Q: The target is ClpC1, the ATP-binding subunit of the ATP-dependent Clp protease, from Streptomycetaceae.

Target sequence: MFEFFTDRARHAVTLAQDEAIALGHDFIGTEHLLLGLAGTDRSTAGEVLRKQGVEQARIRQETLRILEAAGVATTGGQGAKDALSSLGIDVEEIQRKADDNFGPGAFQYPRPTYTQDATKALEQTLSEAHALGHDRFGTEHILLGLLAAGEGRGLDVLNALEVDRAGLREAVLARVAGGAS

Starting minibinder: MSEEEKLFEAVLERIGEIDEDLAERIEMLFEAAAIGIDLNDEDDLDYFYNNGKAILEKLRGEYEEKSPELADLIEILEEISKAEYEELKAKL

Backbone model:
Amino acid sequence: MFEFFTDRARHAVTLAQDEAIALGHDFIGTEHLLLGLAGTDRSTAGEVLRKQGVEQARIRQETLRILEAAGVATTGGQGAKDALSSLGIDVEEIQRKADDNFGPGAFQYPRPTYTQDATKALEQTLSEAHALGHDRFGTEHILLGLLAAGEGRGLDVLNALEVDRAGLREAVLARVAGGAS
Amino acid sequence: MSEEEKLFEAVLERIGEIDEDLAERIEMLFEAAAIGIDLNDEDDLDYFYNNGKAILEKLRGEYEEKSPELADLIEILEEISKAEYEELKAKL
């Protein structure tokens, strides 16, 4: 089985997963991919984002603002409880039994999964790498794929921060032409 | 490599003979789902299986009218993935 992602790209994806968990989200969206990219030191995507003033802390703050306005819960466990309760499942009883038997916090909802928008951004990562003639996917390809996907909360964050997305793409491509990864 | 893994790769190879891009999309998305996963951890195993299932169901739906042959091959991947998951979970 090929390893498509570079070590830094894998780190960015790991950070995206960590950010979703830390924010209490039961999903990994393009906003989390963006956070992971911005948080990956010594990476092409991280450096381009930083030079455009799009630092991880700003992304996180704007992500929380957008999600709050949309009514998205900041705790993944609570969001899952709400969804199950709307289906008539007594989540509090299940939680209580788990807590009694195994201690507080023992009951866990499934780990976050990628949203459709995040999956599309990852699929576009493949297309962007192929367009450049690259066999490995770096942080630059994930960022290009996120931009090419055309929708998702990661793009909403960039828009809210007034980032020129075409300029961001050009900055990435300029660094790739210079041999950066 | 388990019998399920060999079967999964064989079906993927067959998909690639028909649609190389689709086979590559499946491989890439499964790699992304595997990042940070420890298959000896029951929660990670559940996460990996559920994520892989969602990927395959989405792609099968995309191909149902476009190419019933590819949709059938994707469904076979779903069955193999489930069989592998059940085998690994039983060992935990």

A: All structures and binding effects here are computed predictions, which only experiments could confirm.

Q: Does E27D+A32I+I35P make the binder–target association less stable?

A: Yes, the predicted association is far less stable. In the starting binder, Glu27 and Ala32 rest against target Phe4 and Phe5, respectively. Binder Ile35, in a loop, touches target Arg10 and Val13, and its backbone hydrogen-bonds to target Gln17. The mutant has no reliable bound structure, so crowding by isoleucine or loop distortion by proline is only a guess. The start remains the working design.

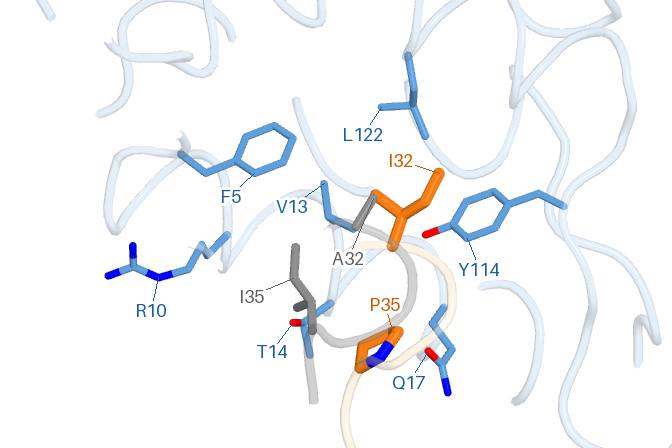
A32I and I35P are shown near target Phe5, Arg10 and Val13, with old side chains gray, new ones orange and target residues blue. Only one of the repeated predictions is pictured each time, with dashes for its possible hydrogen bonds; the text goes by what most predictions agree on, which may be fewer bonds.

Q: Is M28S+A33K+Y47E a gain-of-affinity mutant?

A: No, predicted affinity falls sharply, and it is dropped. Binder Met28, on helix 2, nestles among target Phe4, Phe5, Leu122, Glu123 and Phe137. Binder Ala33 grazes target Tyr114, while Tyr47, on helix 3, lies along target Arg111, Pro112 and Thr113. The mutant cannot be placed with confidence. Small, polar serine probably fills methionine's greasy pocket poorly, though any of the changes could contribute.

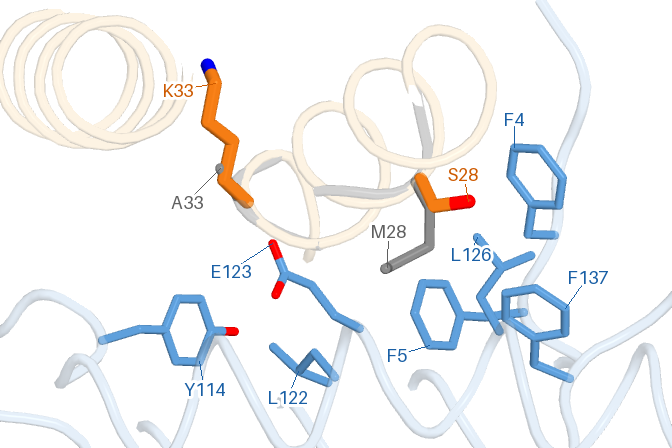
M28S and A33K are laid onto the earlier design's pose, near target Phe4, Phe5, Tyr114 and Phe137.

Q: Would E27I+L29I be a step backward for this binder?

A: Yes, binding is expected to worsen greatly, so neither change stays. On helix 2, binder Glu27 meets target Phe4, and binder Leu29 meets target Thr119 and Glu123. Isoleucine branches close to the backbone, which may fit badly here, but there is no trustworthy model of the new contacts.

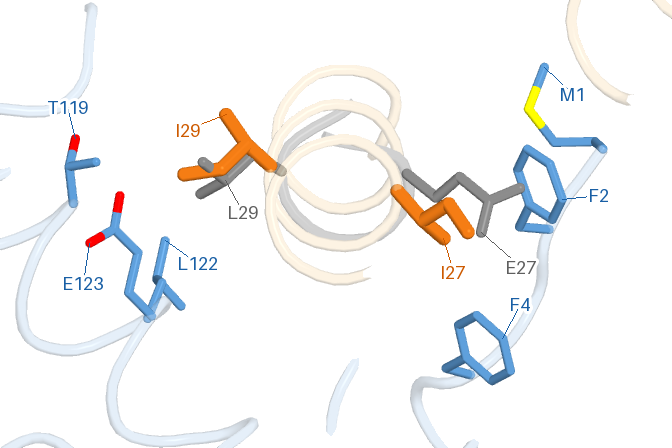
E27I and L29I appear with target Phe2, Phe4, Thr119 and Glu123.

Q: Does A32T+Y47I confer improved recognition of the target?

A: No, predicted recognition is about the same. Binder Thr32 reaches target Tyr114 and Leu122 but gives up alanine's contact with target Phe5. Binder Ile47 keeps target Arg111 and Thr113 while losing Pro112. Gains and losses may cancel, and the working design is unchanged.

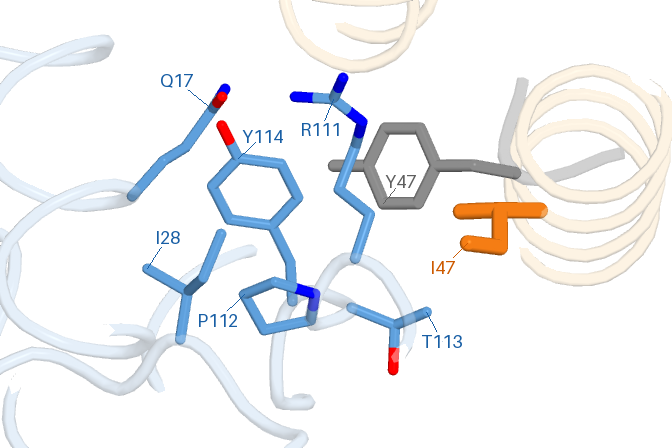
Y47I is shown beside target Arg111, Pro112 and Thr113.

Q: Can you tell me whether L29R+E31F+I35D improves or worsens binding?

A: It worsens predicted binding severely and is discarded. Binder Glu31, on helix 2, hydrogen-bonds to the backbone of target Phe4 and Phe5 and forms a salt bridge with target Arg10. A phenylalanine side chain can do neither. The other changes put charges where binder Leu29 and Ile35 offer nonpolar packing. Without a dependable structure for the mutant, these remain possible causes.

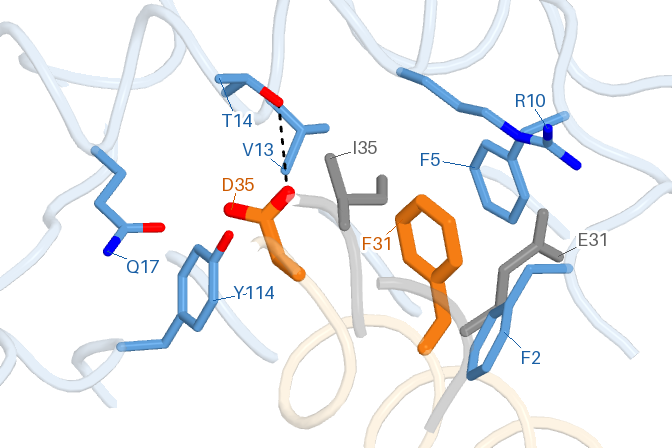
E31F and I35D appear with target Phe5, Arg10, Val13 and Gln17.

Q: Does E27A+A32V make the association less stable?

A: No, the modelled association becomes far more stable. Binder Ala27 touches target Phe2 as well as Phe4. Binder Val32 retains target Phe5 and adds Tyr114 and Leu122. Elsewhere, binder Glu9 gains a hydrogen bond to the backbone of target Met1, and binder Lys58 loses its salt bridge with target Glu123. Valine may suit this hydrophobic patch better than the similarly shaped but polar threonine, though its effect cannot be separated from alanine's. Both changes enter the working design.

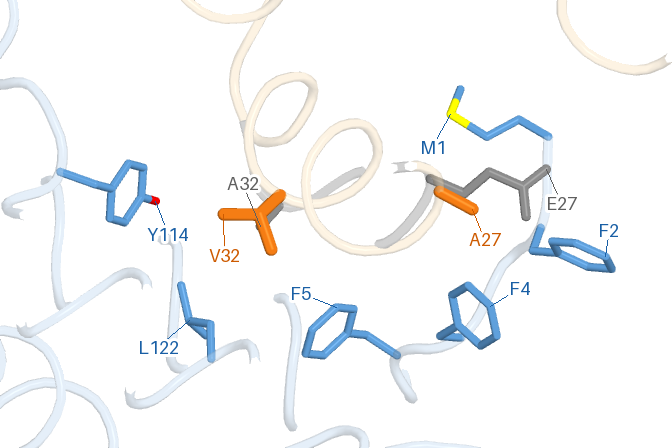
E27A and A32V are shown with target Phe2, Phe4, Phe5, Tyr114 and Leu122.

Q: Does A33I+I37Q bring a gain in affinity?

A: No, computed affinity is essentially unchanged. Binder Ile33 reaches target Tyr114, where alanine has no lasting contact. In the binder's loop, Ile37 only brushes target Arg111, whereas Gln37 hydrogen-bonds to target Gln17. Binder Asn51 also picks up target Thr113, but the backbone of binder Gly36 loses its bond to target Arg111, perhaps offsetting the gains. This mutant is set aside.

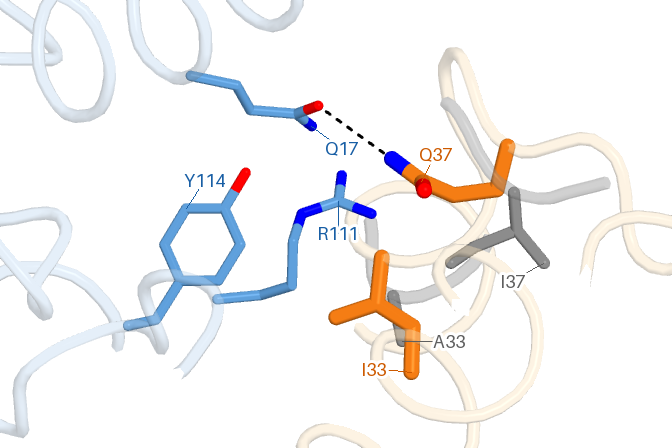
A33I and I37Q appear beside target Gln17, Arg111 and Tyr114.

Q: Would E24D+M28I be a step backward?

A: Yes, predicted binding worsens, and the pair is dropped. Shortening binder Glu24, on helix 2, preserves contact with target Leu126 but breaks a hydrogen bond to target His130. Binder Ile28 keeps target Phe5 and Phe137 and adds Leu126, yet loses Phe4, Leu122 and Glu123. Flexible methionine plausibly fills this pocket better than branched isoleucine, although neither change is tested alone.

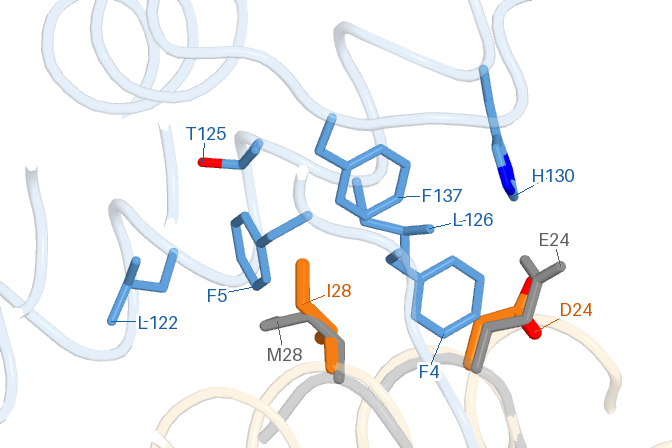
E24D and M28I are shown with target Phe5, Leu126, His130 and Phe137.

Q: Does E9W+E24T improve recognition of the target?

A: No, recognition is predicted to worsen. On helix 1, binder Trp9 trades the bond to target Met1 for packing against target Phe2. Binder Thr24 touches target Phe4 and Leu126 without bonding to His130. Binder Lys58 regains its salt bridge, but the binder's loop loses backbone bonds to target Gln17 and Arg111. These scattered shifts reveal no single cause, and neither change is kept.

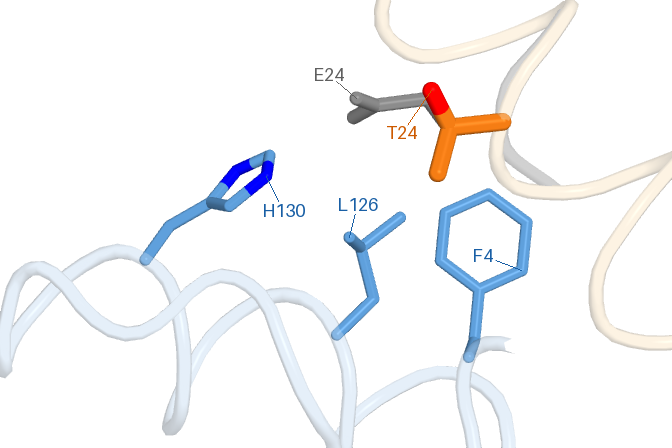
E24T appears with target Phe4, Leu126 and His130.

Q: Does I37Q+E57G+L59Y improve or worsen binding?

A: It improves predicted binding greatly, and all three changes join the working design. Binder Gln37 now hydrogen-bonds to target Arg111, while binder Gly36 loses its bond there. On helix 3, binder Tyr59 hydrogen-bonds to target Glu123, where leucine makes no steady contact, and the salt bridge from binder Lys58 returns. Binder position 57 stays off the interface. Giving these charged target residues polar partners may help, but I37Q is also part of an earlier neutral mutant, and the credit belongs to the combination.

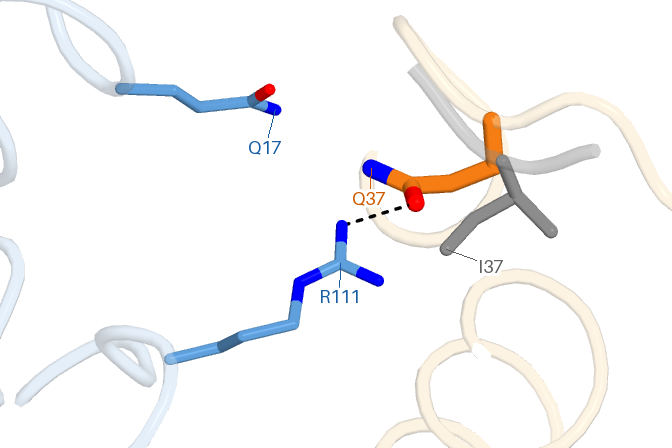
I37Q is shown beside target Gln17 and Arg111.

Q: Does R25K+Y47F+K89R destabilize the association?

A: No, computed stability is about the same. Binder Lys25 loses arginine's salt bridge with target Glu123. Lacking tyrosine's hydroxyl, binder Phe47 loses a bond to the backbone of target Pro112 and settles against target Ile28, Pro112 and Tyr114. That packing may compensate, along with a new bond from binder Gln37 to target Gln17. Binder position 89, on helix 4, has no lasting contact either way. The working design stands.

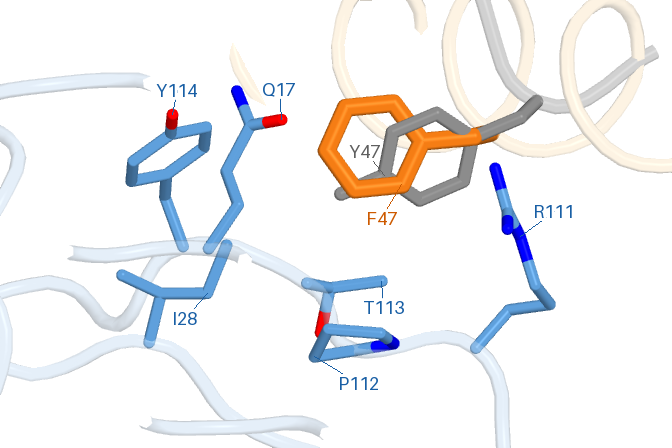
Y47F appears among target Ile28, Arg111, Pro112 and Tyr114.

Q: Is L29S+E31Q a gain-of-affinity mutant?

A: No, expected affinity drops steeply, so it is discarded. Binder Ser29 loses leucine's packing against target Thr119 and Leu122. Binder Gln31 still bonds to the target backbone, at Phe2 and Phe4 rather than Phe4 and Phe5, but has no salt bridge with target Arg10. Glutamine is about glutamate's size, which suggests that charge matters here, though the missing leucine could also explain the drop.

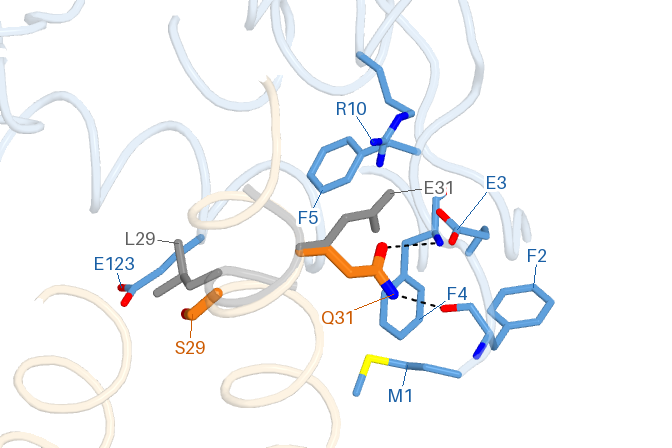
L29S and E31Q are shown with target Phe2, Phe4, Phe5, Arg10 and Glu123.

Q: Would E17K+A54N+K58N be a step backward?

A: No, the prediction is more like standing still. Binder positions 17 and 54 make no persistent target contact before or after. Binder Asn58 gives up the salt bridge with target Glu123, which seems dispensable, perhaps because binder Arg25 and Tyr59 also engage that residue. None of these changes carries forward.

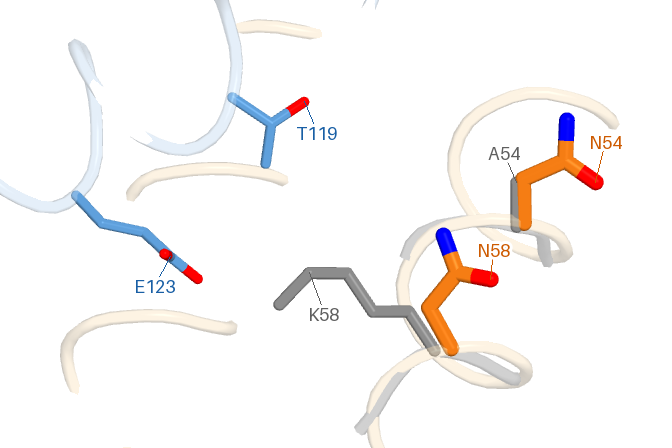
A54N and K58N appear with target Thr119 and Glu123.

Q: Does A27K+I35W confer improved recognition?

A: No, modelled recognition worsens, and the pair is dropped. Binder Lys27 touches target Phe2 and Phe4, as alanine does. Binder Trp35 keeps target Arg10 and Val13 and adds Phe5, but loses the backbone bond to target Gln17. Binder Glu31 also loses its salt bridge, and binder Met28 and Val32 lose some packing. The bulky ring may be displacing its neighbours, though lysine could share the blame.

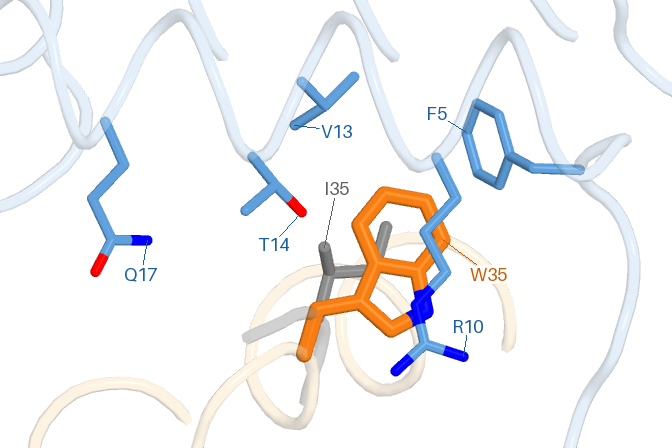
I35W is shown near target Phe5, Arg10, Val13 and Gln17.

Q: Can you tell me whether E5L+E24G improves or worsens binding?

A: Neither; it is predicted to be neutral and is not adopted. On helix 1, binder Leu5 lies against target Met1 in place of glutamate's hydrogen bond to that residue's backbone. Binder Gly24 loses the bond to target His130 and only skims Leu126. That bond therefore looks nonessential, so its loss alone is unlikely to explain the mutants containing E24D or E24T.

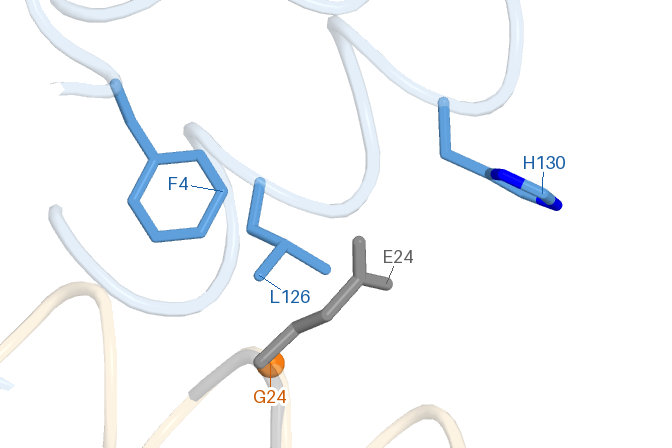
E24G appears with target Phe4, Leu126 and His130.

Q: Does E31F+Q37S make the association less stable?

A: Yes, the predicted association is much less stable, and neither change stays. Binder Ser37 preserves the hydrogen bond to target Arg111. Binder Phe31 touches target Phe5 and Arg10 but forfeits glutamate's backbone bonds and salt bridge, while binder Leu12, Met28 and Ile35 lose some packing. E31F is the likelier cause: despite the aromatic rings nearby, the target's backbone NH groups and arginine appear to prefer a carboxylate.

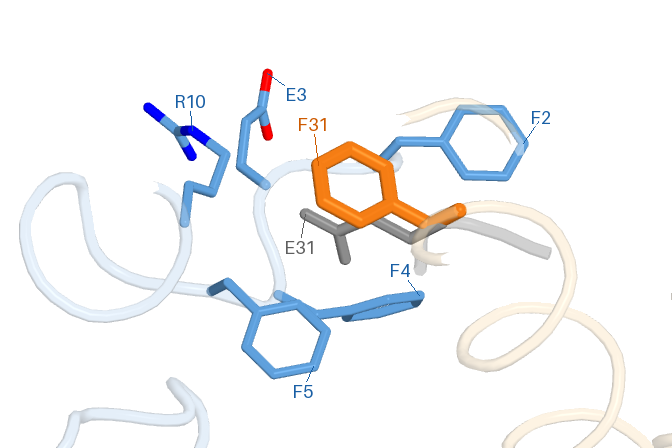
E31F is shown with target Phe2, Glu3, Phe4, Phe5 and Arg10.

Q: Which design comes out best overall?

A: The one carrying E27A+A32V+I37Q+E57G+L59Y. It is predicted to bind far better than the start, with a confidently modelled interface.

Final sequence: MSEEEKLFEAVLERIGEIDEDLAERIAMLFEVAAIGQDLNDEDDLDYFYNNGKAILGKYRGEYEEKSPELADLIEILEEISKAEYEELKAKL

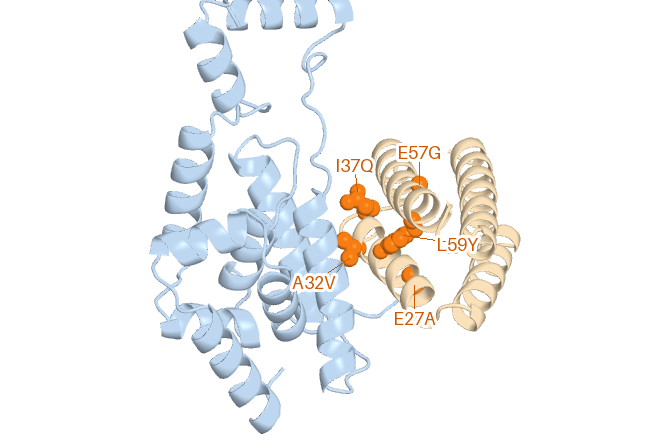
The whole final complex is shown with the target pale blue, the binder pale orange and side chains that differ from the start as orange spheres.

Q: What does this target want from a binder?

A: The predictions favor a helix that lays nonpolar side chains against target Phe2, Phe4, Phe5 and the patch around Leu122. On the binder, that means small Ala27, flexible Met28, Leu29 and compact Val32. Beside them, acidic Glu31 holds the target's backbone and Arg10, and Ile35 covers target Val13.

Around that core, the favored binder offers Gln37 and Asp44 to target Arg111, and Arg25 and Tyr59 to target Glu123. This rim seems more forgiving: binder position 47 accepts other hydrophobic side chains, and the polar contacts of binder Glu5, Glu24, Arg25 or Lys58 can go at little predicted cost.

The predictions disfavor mutants that remove the charge at binder position 31, put serine or isoleucine at 28 or 29, or put proline, aspartate or tryptophan at 35. Since every mutant combines changes, these preferences for individual positions remain inferences.